# Designing a minibinder for an HPt domain

The binder covers a mostly helical surface on an HPt domain-containing protein from Hyphomicrobiales, where nonpolar side chains lie among charged and polar ones. All structures and binding outcomes here are computed, and none has been measured.

Target sequence: MGQAVLNAEHPVFSSPAGESQLEARSRPVDLVHLARQTGGNRGLEEEVLQIFLKQAHKLAREMEQGCDCDARKLAAHNLKGAARAVGAFNVANCAGDLEDHPSEAAYVSSLVAEVNITCDYISSLLR

Starting binder: MSMYEKVLELLDERIETVEEMIEDAKEGGESEEIVRFLKSKKRFLQTVRSMIEENPESFHDSLYGYLQELKERHKKILAEIRRRKAENQ

The predicted pose of the binder on its target:
Amino acid sequence: MGQAVLNAEHPVFSSPAGESQLEARSRPVDLVHLARQTGGNRGLEEEVLQIFLKQAHKLAREMEQGCDCDARKLAAHNLKGAARAVGAFNVANCAGDLEDHPSEAAYVSSLVAEVNITCDYISSLLR
Amino acid sequence: MSMYEKVLELLDERIETVEEMIEDAKEGGESEEIVRFLKSKKRFLQTVRSMIEENPESFHDSLYGYLQELKERHKKILAEIRRRKAENQ
């Protein structure tokens, strides 16, 4: 009971052989990361991905509509945190870049493009 | 109490329980790897809470059911951590 219970909740014992499974940077969401965070619970994975989809679309629209750099910086910061939580590390990187350069339209465009790519991928997972 | 408020309350209870796990695991001499894993779980729950607060219309019955299920798992985990702590003291 004791060690088996901890093993079910511990990433080292959840990963095959404990070695790095090569996570191709081409995937918009690191599914191994997400499974570690949720303990492999599909219902939670789907719920968290649904929340991320709605938040990412909302924040991307706000960034495109507004010219307020303080609001854009805050939205980018929040999206970065959410993206890291679900394993959407490309979005997190783009959001971090925009957070650091909130007045640069090119960073908004890059983040929106990455959000679209990632959300399309998530949608295909959730069907 | 609304379902939104019920979900936030359950999340806060789960976060507090993981905080207890972390403290008891440290006091019981569990490995740094186990402590880091528990801290990672706490951070994840805190982030989910923030995501729900920012998008209150985005929660679902699945999250409520998961948190009730997690409560039962947390009881077992905390009890085992405390048992191991008692054996090491």

Each variant makes its replacements in the binder that is the running best, and is compared with it.

## F37M/E57Q

Binder F37, on helix 2, lies against target E9, H10 and P11, while loop residue E57 grazes target K54. What do methionine and glutamine do here?

Prediction: The variant scores level with the starting design, which stays the running best. M37 meets target V12 and F13, and Q57 finds no lasting partner. One nonpolar contact may simply substitute for another.

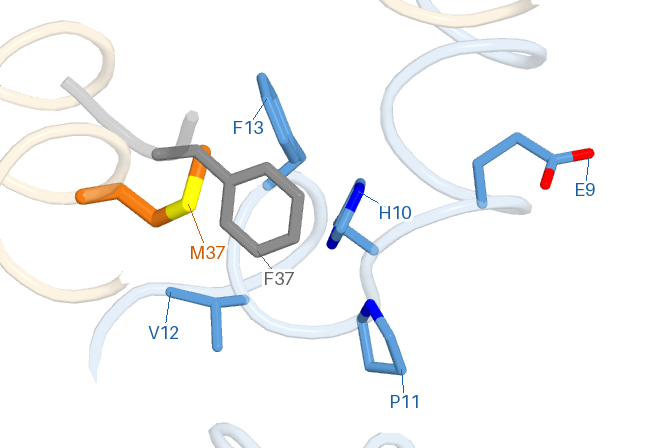
Binder F37M beside target E9, H10, P11, V12 and F13, with the old side chain gray, the new one orange and target residues blue. Dashes in these pictures mark polar contacts in a single prediction; the text follows the consensus of the predictions, so the two can differ.

## F44S/L63H/E80R

Binder F44, on helix 2, rests on target Q37, T38 and V48. On helix 3, L63 touches target E47 and E80 touches target G2. How do serine, histidine and arginine fare?

Prediction: This is a far poorer predicted binder, with no reliable placement on the target. Losing the large nonpolar ring is a plausible cause, though the replacements cannot be separated.

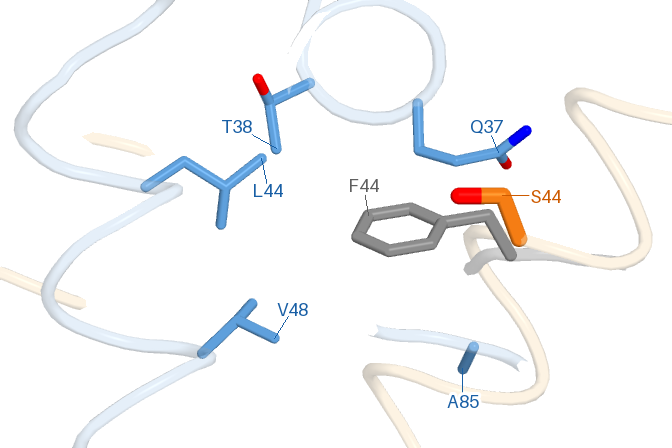
Binder F44S, laid onto the earlier design's pose, with target Q37, T38, L44, V48 and A85.

## M51T/E54Q/S58G

On helix 2, binder M51 contacts target I51, F52 and A82, and E54 hydrogen-bonds to target Q55 and N78. Loop residue S58 touches target I51. What follows from replacing all three?

Prediction: The variant scores below the running best, and its pose is uncertain. Threonine may be too short to fill methionine's nonpolar site, and glycine may loosen the loop.

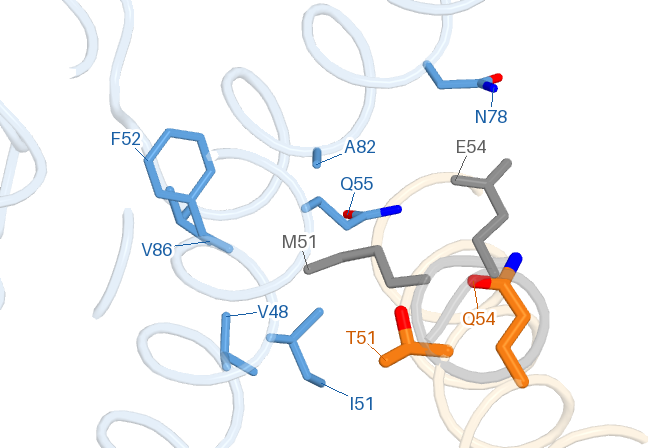
Binder M51T/E54Q with target V48, I51, F52, Q55, N78, A82 and V86.

## E57D/E69Q

Binder E57 only brushes target K54, while E69, on helix 3, hydrogen-bonds to target N41. What if one acid is shortened and the other neutralized?

Prediction: The result is a better predicted binder and becomes the running best. Neither new residue holds a target contact, but binder E54 gains a salt bridge to target K58, and binder S62 reaches target G43 and E47. The benefit may be indirect, through the loop settling differently.

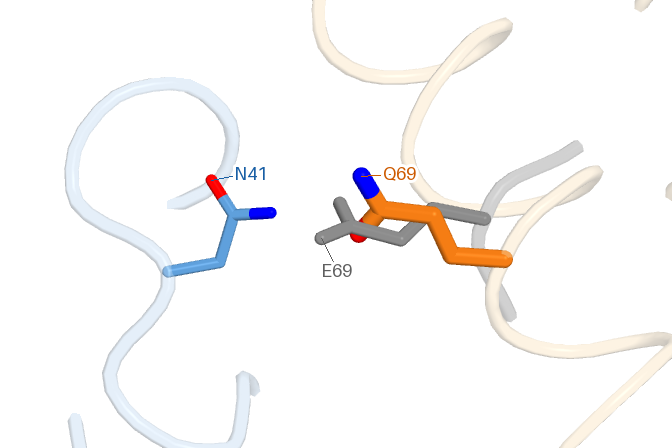
Binder E69Q with target N41.

## E54Q/H60E/Q69E

Binder E54 now touches target Q55 and pairs with K58. Loop residue H60 skims target E47 and I51, and Q69 has no regular partner. How does rearranging these charges turn out?

Prediction: The variant scores far above the running best and takes its place. Q54 hydrogen-bonds to target Q55 and makes a backbone hydrogen bond with K58, E60 forms a salt bridge with target K54, and E69 regains target N41. Binder F44 also gains contact with target L34, T38 and V48. Better charge matching may help seat the interface, but no single replacement can be credited.

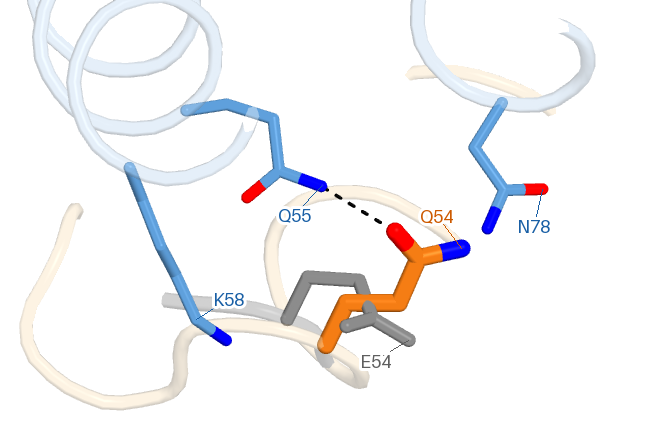
Binder E54Q with target Q55, K58 and N78.

## E16K/Y66R/R73H

Binder E16, on helix 1, makes no persistent target contact. On helix 3, Y66 covers target G43, L44 and E47, and R73 touches target G39 and forms a salt bridge with E9. What do lysine, arginine and histidine bring?

Prediction: Modelled binding is about unchanged, so the running best stands. K16 remains unpartnered, R66 keeps target G43 and L44, and H73 keeps only G39. The tyrosine ring and this salt bridge both appear dispensable.

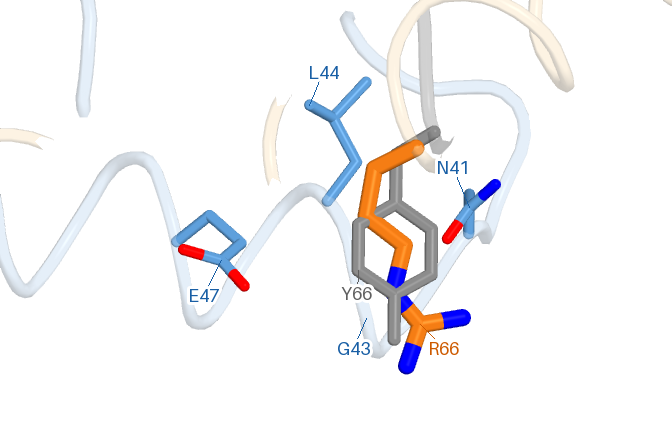
Binder Y66R with target N41, G43, L44 and E47.

## F44V/I52L

Binder F44 spans target L34, Q37, T38, V48 and A85, and I52, also on helix 2, touches target I51. How do two other hydrophobic side chains compare?

Prediction: They give a far poorer predicted binder with no dependable pose. Valine probably cannot span the ring's site, although I52L may contribute.

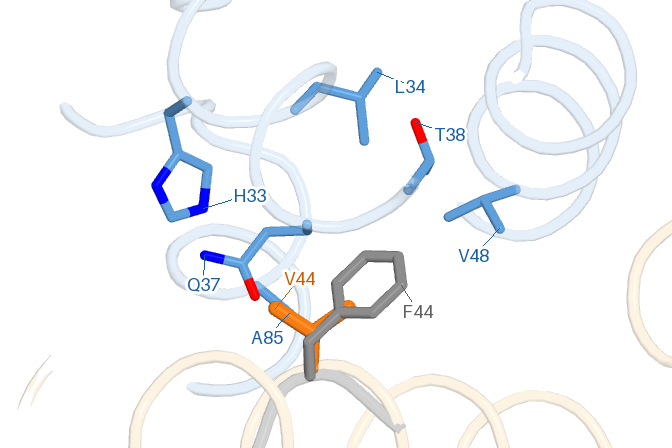
Binder F44V, laid onto the earlier design's pose, with target H33, L34, Q37, T38, V48 and A85.

## E33W/F44T

Binder E33, on helix 2, touches target V12, and F44 occupies its site around target T38 and V48. What happens with tryptophan at 33 and threonine at 44?

Prediction: The variant falls far below the running best and cannot be placed with confidence. Serine, valine and threonine at 44 all accompany large losses, which suggests a need for bulk, though none is tested alone.

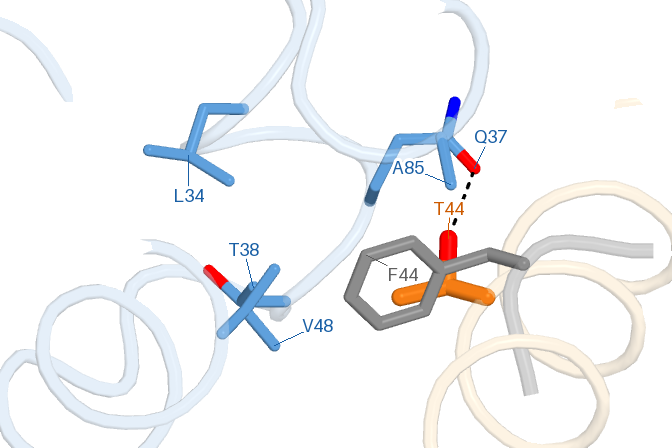
Binder F44T with target L34, Q37, T38, V48 and A85.

## M51E/Q54E/E80Y

Binder M51 lies against target I51, F52, Q55 and A82. Q54 bonds with target Q55 and K58, and E80 touches target G2 and L6. How do two acids and a tyrosine fare?

Prediction: This is a far poorer predicted binder, again without a trustworthy pose. Burying a charge in methionine's largely nonpolar site is the likeliest cost.

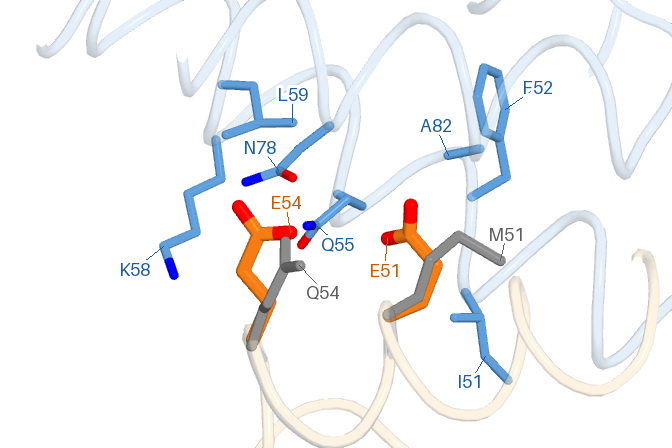
Binder M51E/Q54E, laid onto the earlier design's pose, with target I51, F52, Q55, K58, L59, N78 and A82.

## S40H/F59W

Binder S40, on helix 2, hydrogen-bonds to target Q37, and loop residue F59 rests on target I51. What is the effect of enlarging both?

Prediction: The variant scores far below the running best. H40 hardly meets target Q37, and although W59 keeps target I51, binder E60 loses its salt bridge to target K54. The larger rings may disrupt both polar links.

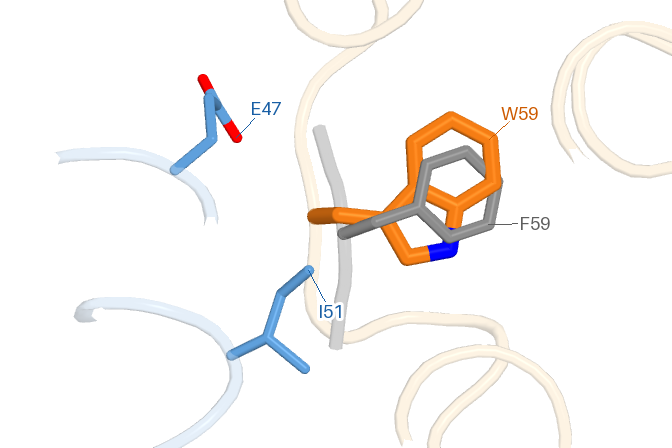
Binder F59W with target E47 and I51.

## E33D/Q54E/F59N

Binder E33 touches target V12, Q54 bonds with target Q55 and K58, and F59 covers target I51. Where do aspartate, glutamate and asparagine leave the design?

Prediction: They make it a poorer predicted binder. D33 loses its contact, E54 keeps both bonds, and N59 leaves target I51 to hydrogen-bond with E47. Binder E60 again loses its salt bridge, so a disturbed loop may be responsible.

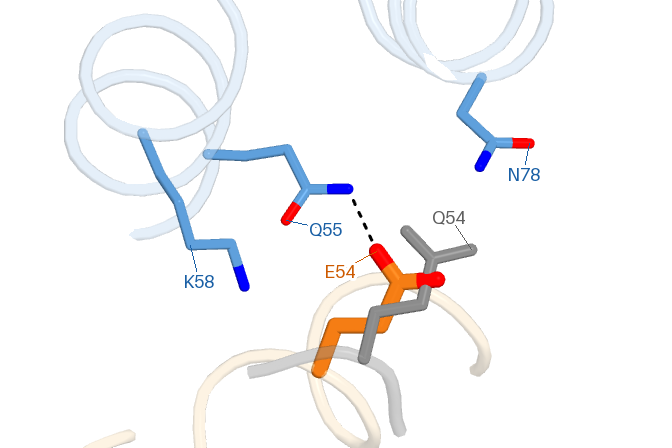
Binder Q54E with target Q55, K58 and N78.

## Q54R/E80D

Binder Q54 hydrogen-bonds with target Q55 and K58, while E80 sits against target G2 and L6. What do a positive charge and a shorter acid change?

Prediction: The two designs score about alike, and the running best is kept. R54 retains both bonds and reaches target N78, while D80 touches target M1 and bonds to the backbone of G2. Preserved hydrogen bonding may matter more than charge at 54.

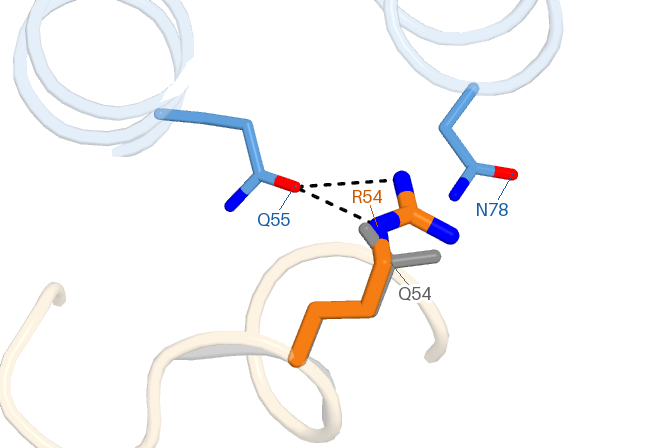
Binder Q54R with target Q55 and N78.

## V48I/S62M/R73Y

Binder V48, on helix 2, meets the target's own V48. On helix 3, S62 hydrogen-bonds to target E47, and R73 contacts target E9 and G39. How does a more hydrophobic trio perform?

Prediction: It scores far below the running best. I48 keeps its partner, M62 scarcely reaches target E47, and Y73 retains only target G39. Since H73 loses the same salt bridge without apparent cost, crowding at 48 or the lost bond at 62 seems more likely to blame.

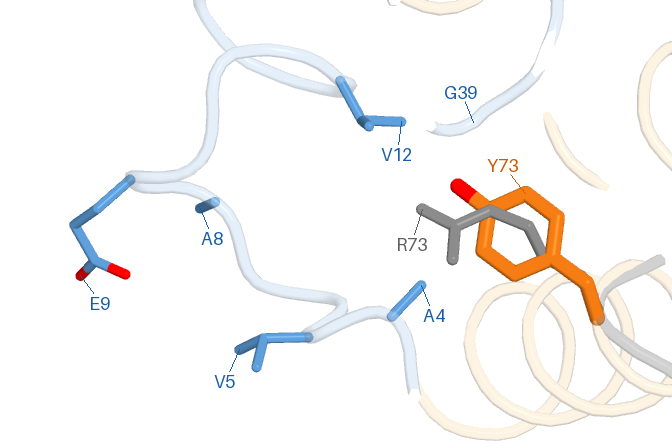
Binder R73Y with target A4, V5, A8, E9, V12 and G39.

## Q54E/Y66S

Binder Q54 bonds with target Q55 and K58, and Y66 lies across target G43, L44 and E47. What comes of an acid at 54 and a small side chain at 66?

Prediction: Computed binding is essentially the same, leaving the running best in place. E54 keeps both bonds, and S66 touches target L44 and hydrogen-bonds to E47. Q54E therefore seems unlikely to explain the earlier losses in which it appears.

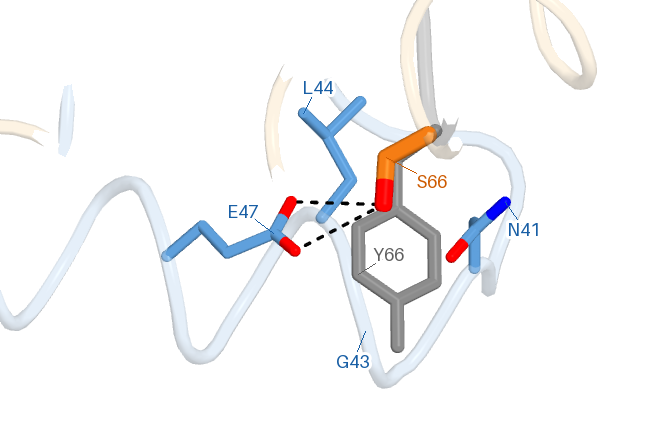
Binder Y66S with target N41, G43, L44 and E47.

## I52V/D57N/E80Q

Binder I52 touches target I51, D57 grazes target K54, and E80 contacts target G2 and L6. What do three conservative replacements do?

Prediction: Together they yield a far poorer predicted binder. V52 loses target I51, N57 has no stable partner, and Q80 moves to target V5, bonding to its backbone. Thinner nonpolar packing or the removal of two negative charges could contribute, but the contacts do not settle which.

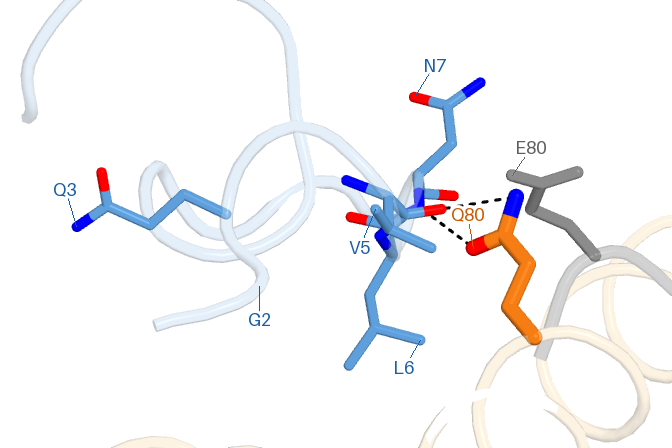
Binder E80Q with target G2, Q3, V5, L6 and N7.

## F37E/R73Y

Binder F37 contacts target E9, H10, F13 and R36, and R73 touches target G39 and pairs with E9. What if the ring becomes an acid and the arginine a ring?

Prediction: The variant scores on a par with the running best, which is retained. The pose shifts, with E37 against target V12 and R36, and Y73 against target T38 and G39. This end of the interface seems adaptable, and R73Y alone is unlikely to explain the V48I/S62M/R73Y loss.

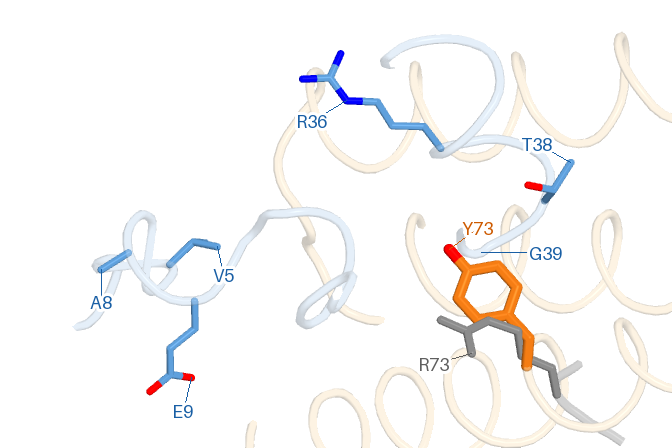
Binder R73Y with target V5, A8, E9, R36, T38 and G39.

## F37W/R73S

Binder F37 and R73 both contact target E9, with F37 also reaching target H10, F13 and R36. How do a larger ring and a serine compare?

Prediction: The variant is neither a better nor a poorer predicted binder, and is not carried forward. W37 lies against target E9, H10 and P11, and S73 hydrogen-bonds to target E9. Both positions appear to accept a range of sizes.

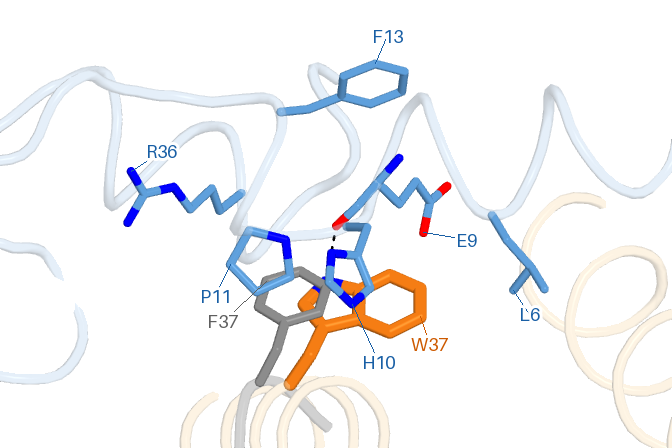
Binder F37W with target L6, E9, H10, P11, F13 and R36.

## The overall best design

The best design comes from E57D/E69Q followed by E54Q/H60E/Q69E. Position 69 returns to glutamate, so the net change is E54Q/E57D/H60E. It is a far better predicted binder than the starting design, with a confidently modelled interface.

Final binder: MSMYEKVLELLDERIETVEEMIEDAKEGGESEEIVRFLKSKKRFLQTVRSMIEQNPDSFEDSLYGYLQELKERHKKILAEIRRRKAENQ

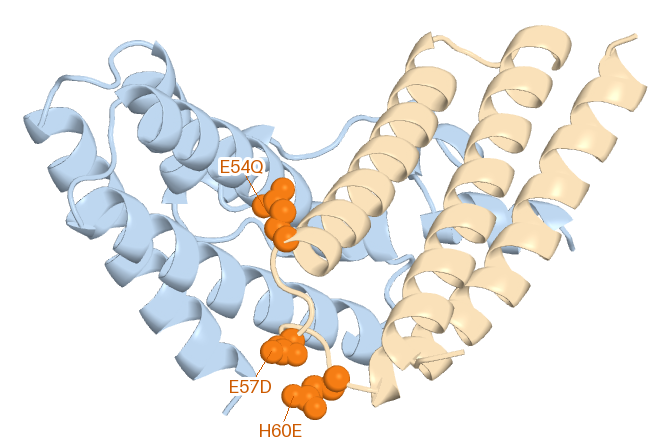
The whole final complex, with the target pale blue, the binder pale orange and side chains that differ from the start as orange spheres.

## What this target wants from a binder

The predictions favor a nonpolar core on binder helix 2: a large ring, F44, against target L34, T38, V48 and A85, and a long uncharged side chain, M51, against target I51, F52 and A82. They also favor keeping binder V48, I52 and F59 beside it, with the latter two covering target I51.

Around that core, they favor matched polar partners: an acid at binder 60 for target K54, serines at binder 40 and 62 for target Q37 and E47, and a side chain at binder 54 that hydrogen-bonds to target Q55. The best design also has acids at 57, 69 and 80, whose individual value is unclear. Binder positions 37, 66 and 73 tolerate varied chemistry.

The predictions argue against shrinking 44, putting a short or charged residue at 51, enlarging the two serines, or altering the loop in ways that break the E60 salt bridge. Every variant combines replacements, so these position-by-position preferences remain inferences.